Biochemist: The target is a bacterial ACT domain-containing protein.
Target sequence: MDLLHHAVLTAVGDDRPGLVDEVTRYVTERGGNLEDSRMVNLRGQFAMMMLIAGDEAAMARLQDGLGQLRRASHVHAELRPADAGSAEQAPALPFRLTTWAMDHPGLMQSIAHLLTEKGVNIESVESSLRPAPYTNTPLFEMELVVSLPATTPVADVREALGDLCDELNIDWQLTAL
Starting binder sequence: SSSEYAEMFDIALEAMSGFGDASFFKVLKGLFVRFIEEDEDLSEEEKKEEIDEMKKILDEFLASN
Every structure and every binding result we discuss is calculated by a model; none has been measured in a lab. Trial 1 is Glu14Tyr, in the binder's first helix. What does the glutamate do there?

Structural biologist: It packs against Ala112 and hydrogen-bonds to Thr116, both on a target helix. The tyrosine version outperforms its parent in silico and becomes the template. Tyr14 now lies against target His113 and Thr116. The hydrogen bond is gone, but a larger aromatic side chain probably covers this helix better.

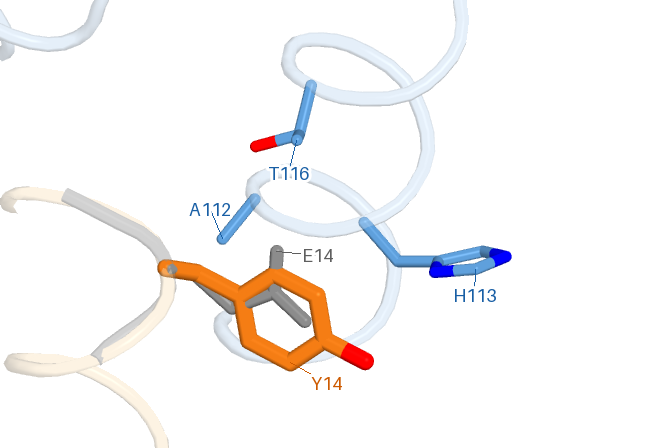
Close-up of Glu14Tyr with target residues Ala112, His113 and Thr116; the old side chain is gray, the new one orange and the target blue. Throughout, dashed lines are the polar contacts of just the one model drawn; the text goes by what most predictions agree on, which may be fewer bonds.

Biochemist: Trial 2 is Phe32Val, in the binder's second helix. The phenylalanine packs on Val12 and Ala47, two strand residues of the target.

Structural biologist: Predicted affinity decreases sharply, and the template stays as it was. The model no longer settles on a way to dock the binder, so there are no new contacts to read. Valine is smaller and not aromatic, so it may fill this hydrophobic spot poorly.

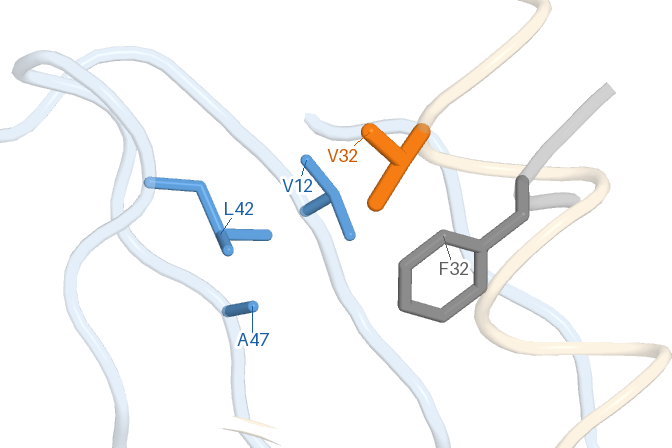
Close-up of Phe32Val with target residues Val12, Leu42 and Ala47.

Biochemist: Trial 3 goes back to helix 1 with Ile11Gln. What does the isoleucine touch?

Structural biologist: Target Met108 and Gln109, on the same target helix that Tyr14 meets. With glutamine, the design falls far behind in the prediction and is dropped. Its docking is uncertain too. A likely reason is that a polar side chain gives up the hydrophobic contact with Met108.

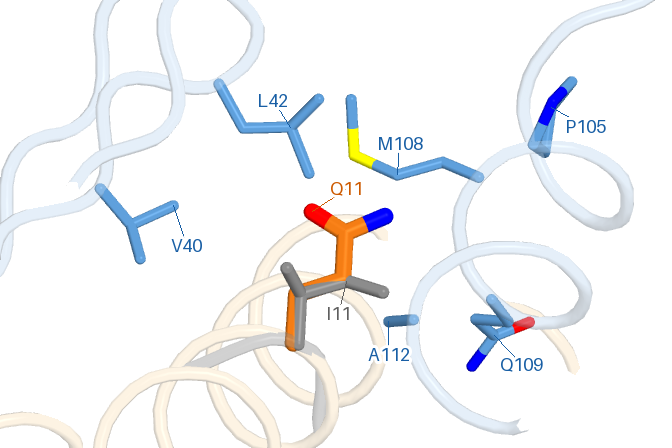
Close-up of Ile11Gln, laid onto the earlier design's pose, with target residues Val40, Leu42, Pro105, Met108, Gln109 and Ala112.

Biochemist: Trial 4 makes four swaps together: Glu4Arg, Tyr14Ile, Ser17Lys and Phe24Lys. In the template, Glu4 lightly touches target Arg43 and Gln45, Tyr14 packs on His113 and Thr116, Ser17 grazes Thr116, and Phe24 packs on Val8, Arg80 and Ala82.

Structural biologist: Computed binding goes down by a wide margin, so the template is kept. No dependable pose emerges. Two of the swaps bring positive charge close to target arginines, Arg43 and Arg80, and repulsion may contribute. The trial can't say which swap matters most.

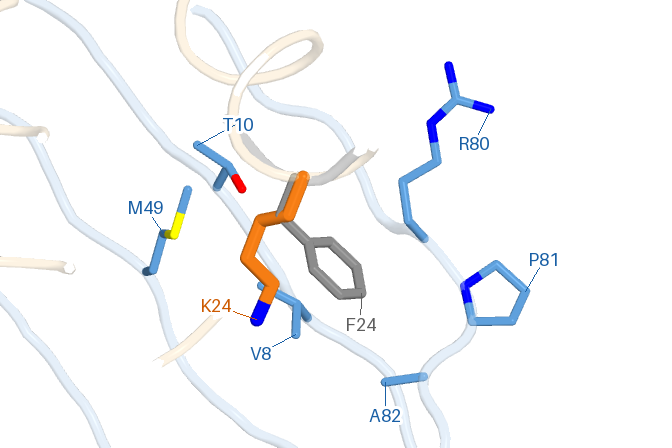
Close-up of Phe24Lys, laid onto the earlier design's pose, with target residues Val8, Thr10, Met49, Arg80, Pro81 and Ala82.

Biochemist: Trial 5 is Tyr5Phe, Ala15Leu, Phe19Leu and Phe25Trp. Tyr5 packs on target Gln45, Ala15 on Ile122, and Phe25 only brushes Met49. Phe19 has the broadest contact, reaching Val8, Asp36, Ser37, Arg38, Met49, Met50 and Leu51.

Structural biologist: The set strongly underperforms in silico, and the template is unchanged. The binder's placement is unreliable, and with four swaps at once the cause stays open.

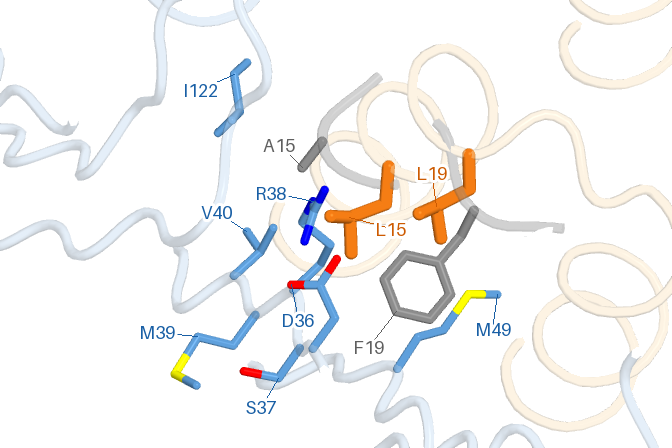
Close-up of Phe19Leu and Ala15Leu, laid onto the earlier design's pose, with target residues Asp36, Ser37, Arg38, Met39, Val40, Met49 and Ile122.

Biochemist: Trial 6 stays with hydrophobic and aromatic residues: Met8Leu, Ile11Leu, Leu31Phe and Phe32Tyr. What are the old ones doing?

Structural biologist: Met8 packs on target Val40, Leu42, Gln45, Phe46 and Ala47. Ile11 covers Met108 and Gln109, Leu31 covers Thr10, Val12, His76, Ala77 and Glu78, and Phe32 meets Val12 and Ala47. The result is a large predicted loss, and the template stands. The pose is lost as well. Hydrophobic character is mostly kept, so that alone doesn't seem to be enough, but no single swap can be blamed.

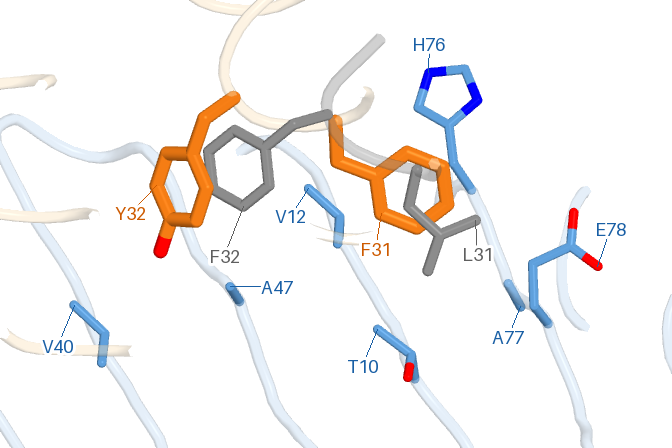
Close-up of Leu31Phe and Phe32Tyr with target residues Thr10, Val12, Val40, Ala47, His76, Ala77 and Glu78.

Biochemist: Trial 7 is Glu4Gln, Glu7Phe, Phe25Met and Phe32Tyr. Glu7 forms a salt bridge with target Arg43, which Glu4 also touches lightly. Phe25 grazes Met49, and Phe32 packs on Val12 and Ala47.

Structural biologist: This one comes out far behind in the prediction, so nothing carries forward. The model gives no trustworthy arrangement of the two proteins. Two negative charges near Arg43 disappear together, which may be part of the problem, though the other swaps could matter as much.

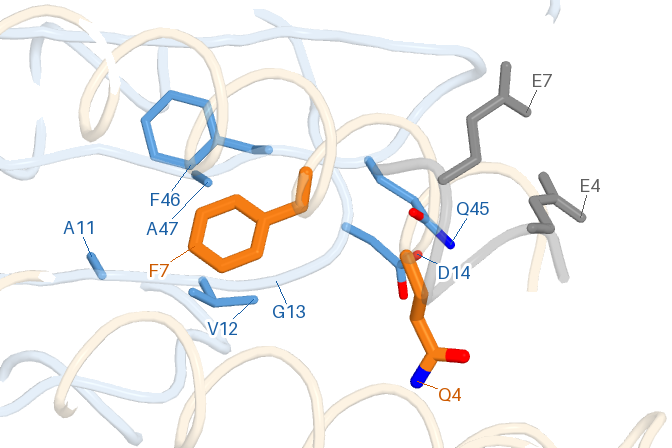
Close-up of Glu7Phe and Glu4Gln, laid onto the earlier design's pose, with target residues Ala11, Val12, Gly13, Asp14, Gln45, Phe46 and Ala47.

Biochemist: Trial 8 tests that spot by itself, with Glu7Lys. The glutamate still has its salt bridge to target Arg43.

Structural biologist: Computed binding drops steeply, and the template keeps its glutamate. Again the docking isn't reliable. Lysine replaces an attraction to Arg43 with a likely repulsion, and here no other swap shares the blame.

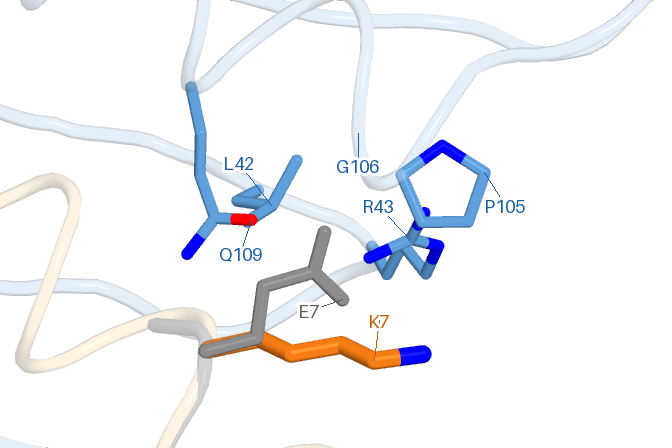
Close-up of Glu7Lys, laid onto the earlier design's pose, with target residues Leu42, Arg43, Pro105, Gly106 and Gln109.

Biochemist: Trial 9 combines Ala15Val and Met16Phe in helix 1 with Arg34Glu and Phe35His in helix 2. What does the template have at these positions?

Structural biologist: Ala15 packs on target Ile122, and Met16 on Arg38, Ala47, Met48 and Met49. Arg34 packs on His76 and pairs with Glu78, but sits near the like-charged Arg70. Phe35 covers Val12, Gly13, Asp14, Gln45 and His76. The combination comes out ahead in the prediction and is the new template.

Val15 adds contact with Val40, and its backbone hydrogen-bonds to Arg38. Phe16 keeps the methionine's contacts. Glu34 hydrogen-bonds to His76 but now lies near the like-charged Glu78. His35 gives up Gln45 and gains a hydrogen bond to Asp14, a plausible help, since histidine is polar and Asp14 is charged. Leu28 loses Met49. The gain belongs to the set, not to any one swap.

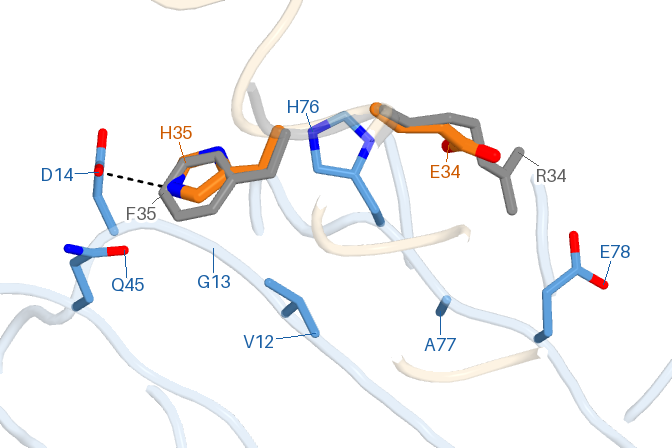
Close-up of Phe35His and Arg34Glu with target residues Val12, Gly13, Asp14, Gln45, His76, Ala77 and Glu78.

Biochemist: Trial 10 is Tyr14Thr, Phe16Gln, Val27Leu and Glu34Asn. Tyr14 packs on target His113 and Thr116, Phe16 on Arg38, Ala47, Met48 and Met49, and Val27 on Glu78. Glu34 has its hydrogen bond to His76.

Structural biologist: Predicted affinity decreases greatly, and the template is retained. The complex has no well-defined pose. Two aromatic side chains give way to smaller or more polar ones, which may weaken helix 1's hold, but the four effects can't be separated.

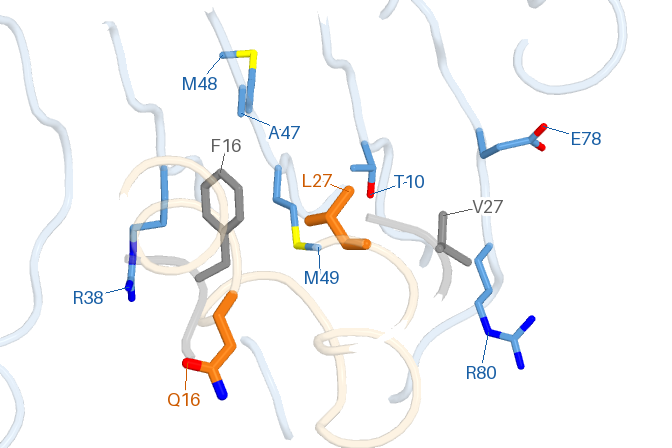
Close-up of Phe16Gln and Val27Leu, laid onto the earlier design's pose, with target residues Thr10, Arg38, Ala47, Met48, Met49, Glu78 and Arg80.

Biochemist: Trial 11 is a single swap in helix 2, Glu38Asp. The glutamate packs on target His76 and hydrogen-bonds to it.

Structural biologist: The prediction is essentially level, so the template keeps Glu38. Asp38 retains the hydrogen bond but not the packing. Aspartate is shorter with the same charge, which probably explains why so little changes.

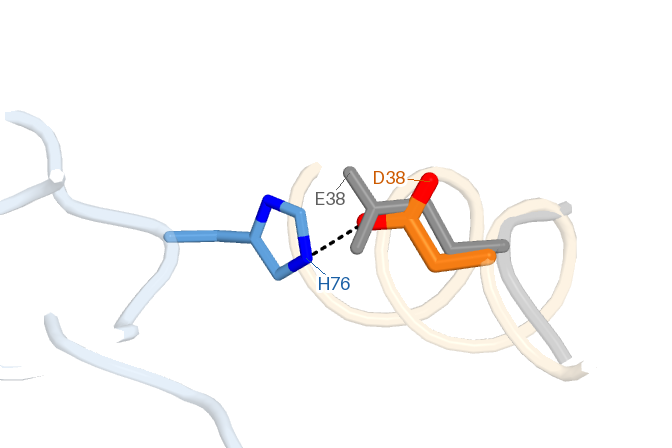
Close-up of Glu38Asp with target residue His76.

Biochemist: Trial 12 is Asp10Leu, Gly18Pro, Phe19Ile and Ser23Asp. Asp10 packs on and hydrogen-bonds to target Gln109, Gly18 just reaches Ser86, and Ser23 packs on and hydrogen-bonds to Arg80. Phe19 still has its wide contact around Val8, Arg38 and Met49.

Structural biologist: Together they bring a predicted gain, and this version becomes the template. Leu10 still packs on Gln109 without the hydrogen bond, and Pro18 now packs on Arg38. Ile19 keeps Val8, Asp36, Arg38 and Met49 but loses Ser37, Met50 and Leu51. Asp23 has no lasting contact with the target, while the unchanged Tyr14 picks up Ala112. Several contacts are lost, so the contacts don't explain the gain.

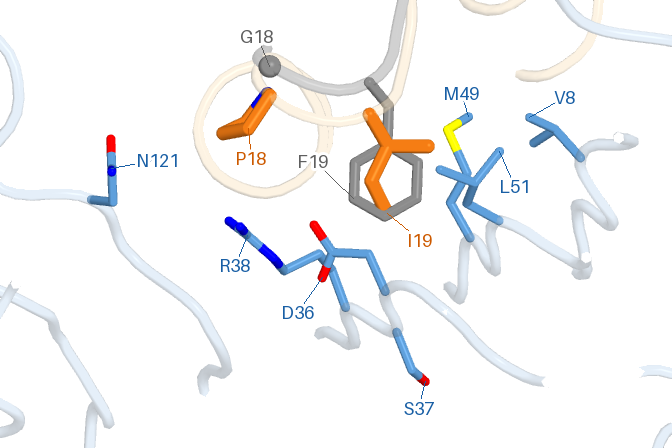
Close-up of Phe19Ile and Gly18Pro with target residues Val8, Asp36, Ser37, Arg38, Met49, Leu51 and Asn121.

Biochemist: Trial 13 is Glu4Asp, near the start of helix 1, where the glutamate packs on target Arg43.

Structural biologist: Computed binding hardly moves, and the template is left alone. Asp4 makes only a fleeting contact with Arg43. It keeps the negative charge on a shorter side chain, which may be why the cost is negligible.

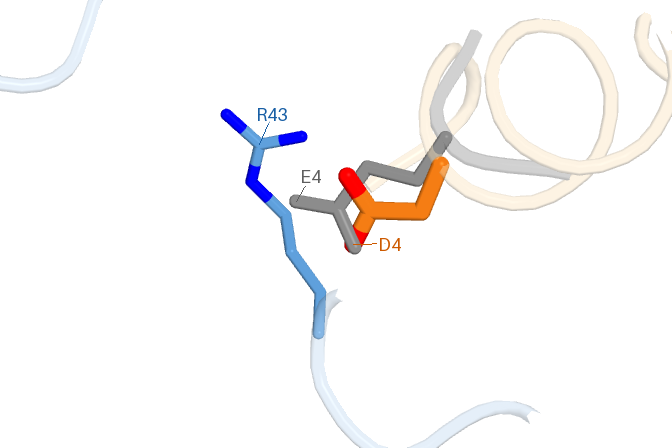
Close-up of Glu4Asp with target residue Arg43.

Biochemist: Trial 14 is Met8Leu, Phe16Glu, Glu34Arg and Glu38Arg. Met8 still packs on target Val40, Leu42, Gln45, Phe46 and Ala47, and Phe16 now covers Arg38, Met39, Val40, Ala47, Met48 and Met49. Glu34 and Glu38 both hydrogen-bond to His76.

Structural biologist: It trails the template by a large predicted margin and is set aside. The modelled pose falls apart. Phe16Glu puts a charge where the target offers mostly hydrophobic side chains, a likely contributor among four.

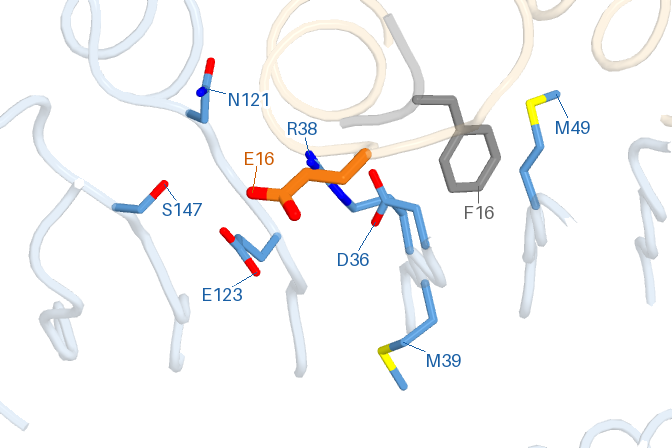
Close-up of Phe16Glu, laid onto the earlier design's pose, with target residues Asp36, Arg38, Met39, Met49, Asn121, Glu123 and Ser147.

Biochemist: Trial 15 looks tiny: Leu31Ile, in helix 2. The leucine packs on target Thr10, Val12, His76, Ala77 and Glu78.

Structural biologist: Even so, the predicted loss is large, and the template keeps its leucine. This time the model does place the binder. Ile31 trades Ala77 for Ala11 and holds the other four contacts. Such a small shift doesn't account for so big a drop.

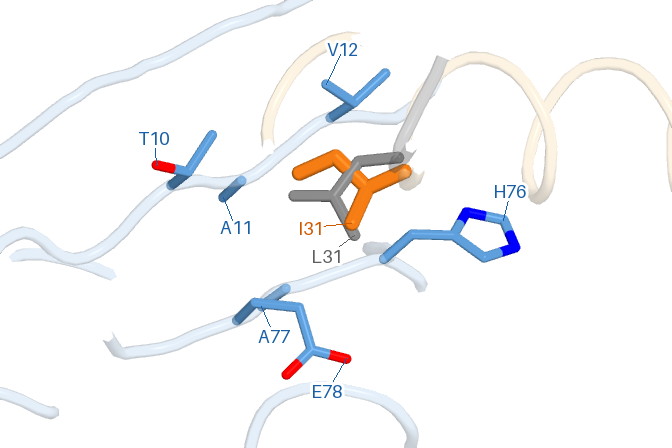
Close-up of Leu31Ile with target residues Thr10, Ala11, Val12, His76, Ala77 and Glu78.

Biochemist: Trial 16 is Ile11Trp, Val15Met, Phe16Ile and Leu31Gln. Ile11 packs on target Val40 and Met108. Val15 packs on Arg38, Val40 and Ile122, with its backbone hydrogen bond to Arg38. Phe16 and Leu31 have the broad contacts we've covered.

Structural biologist: The set underperforms badly in silico, so the template doesn't change. Trp11 spreads over many more residues, including Ile122, Val125 and Leu144. Met15 keeps the backbone hydrogen bond and adds Met39 and Met49. Gln31 hydrogen-bonds to Thr10 and to the backbone of His76. Against that, Ile16 touches only Met49, Pro18 loses Arg38, and Ile19 loses Arg38 and Asp36. The smaller side chain at 16 may cost helix 1 some of its grip, but the trial doesn't isolate it.

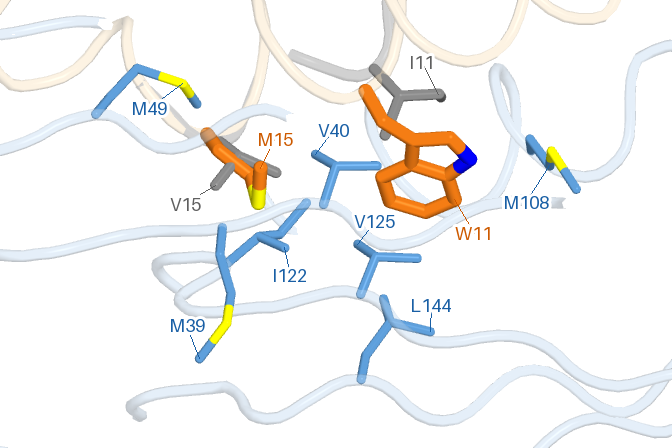
Close-up of Ile11Trp and Val15Met with target residues Met39, Val40, Met49, Met108, Ile122, Val125 and Leu144.

Biochemist: Which design finishes as the overall best?

Structural biologist: The one from trial 12, which is predicted to bind far better than the starting design.
Best design: SSSEYAEMFLIALYVFSPIGDADFFKVLKGLFVEHIEEDEDLSEEEKKEEIDEMKKILDEFLASN

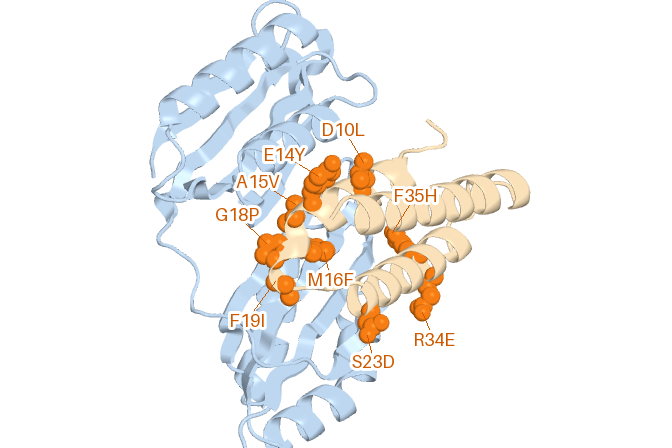
The whole final complex, with the target in pale blue, the binder in pale orange and the side chains that differ from the start as orange spheres.

Biochemist: So what does this target want from a binder?

Structural biologist: The predictions favor two helices with a hydrophobic core and well-placed charges. In helix 2, Phe32 and Leu31 face the strand residues around Val12, and they tolerate little: valine at 32 and even isoleucine at 31 are each costly alone. In helix 1, position 11 calls for a hydrophobic residue near Met108, since glutamine alone is very costly. Isoleucine is the best one tried, though leucine and tryptophan were tested only in groups.

Biochemist: And the charges?

Structural biologist: Keep Glu7 opposite target Arg43, and avoid lysine there. Position 4, beside the same arginine, accepts glutamate or aspartate equally well, as does position 38 beside His76. Tyrosine at 14 is a predicted gain by itself against the helix carrying His113.

The rest is less certain. Phe16, Val15, Ile19 and His35 all arrive in winning groups, so their separate shares are unknown. Every replacement of Phe16 falls in a losing group, which makes a large aromatic beside Met48 and Met49 the safer choice. Met8 is similar, as leucine appears there only in losing groups. Finally, more contacts don't guarantee a better prediction: trial 16 gains many and still falls far behind.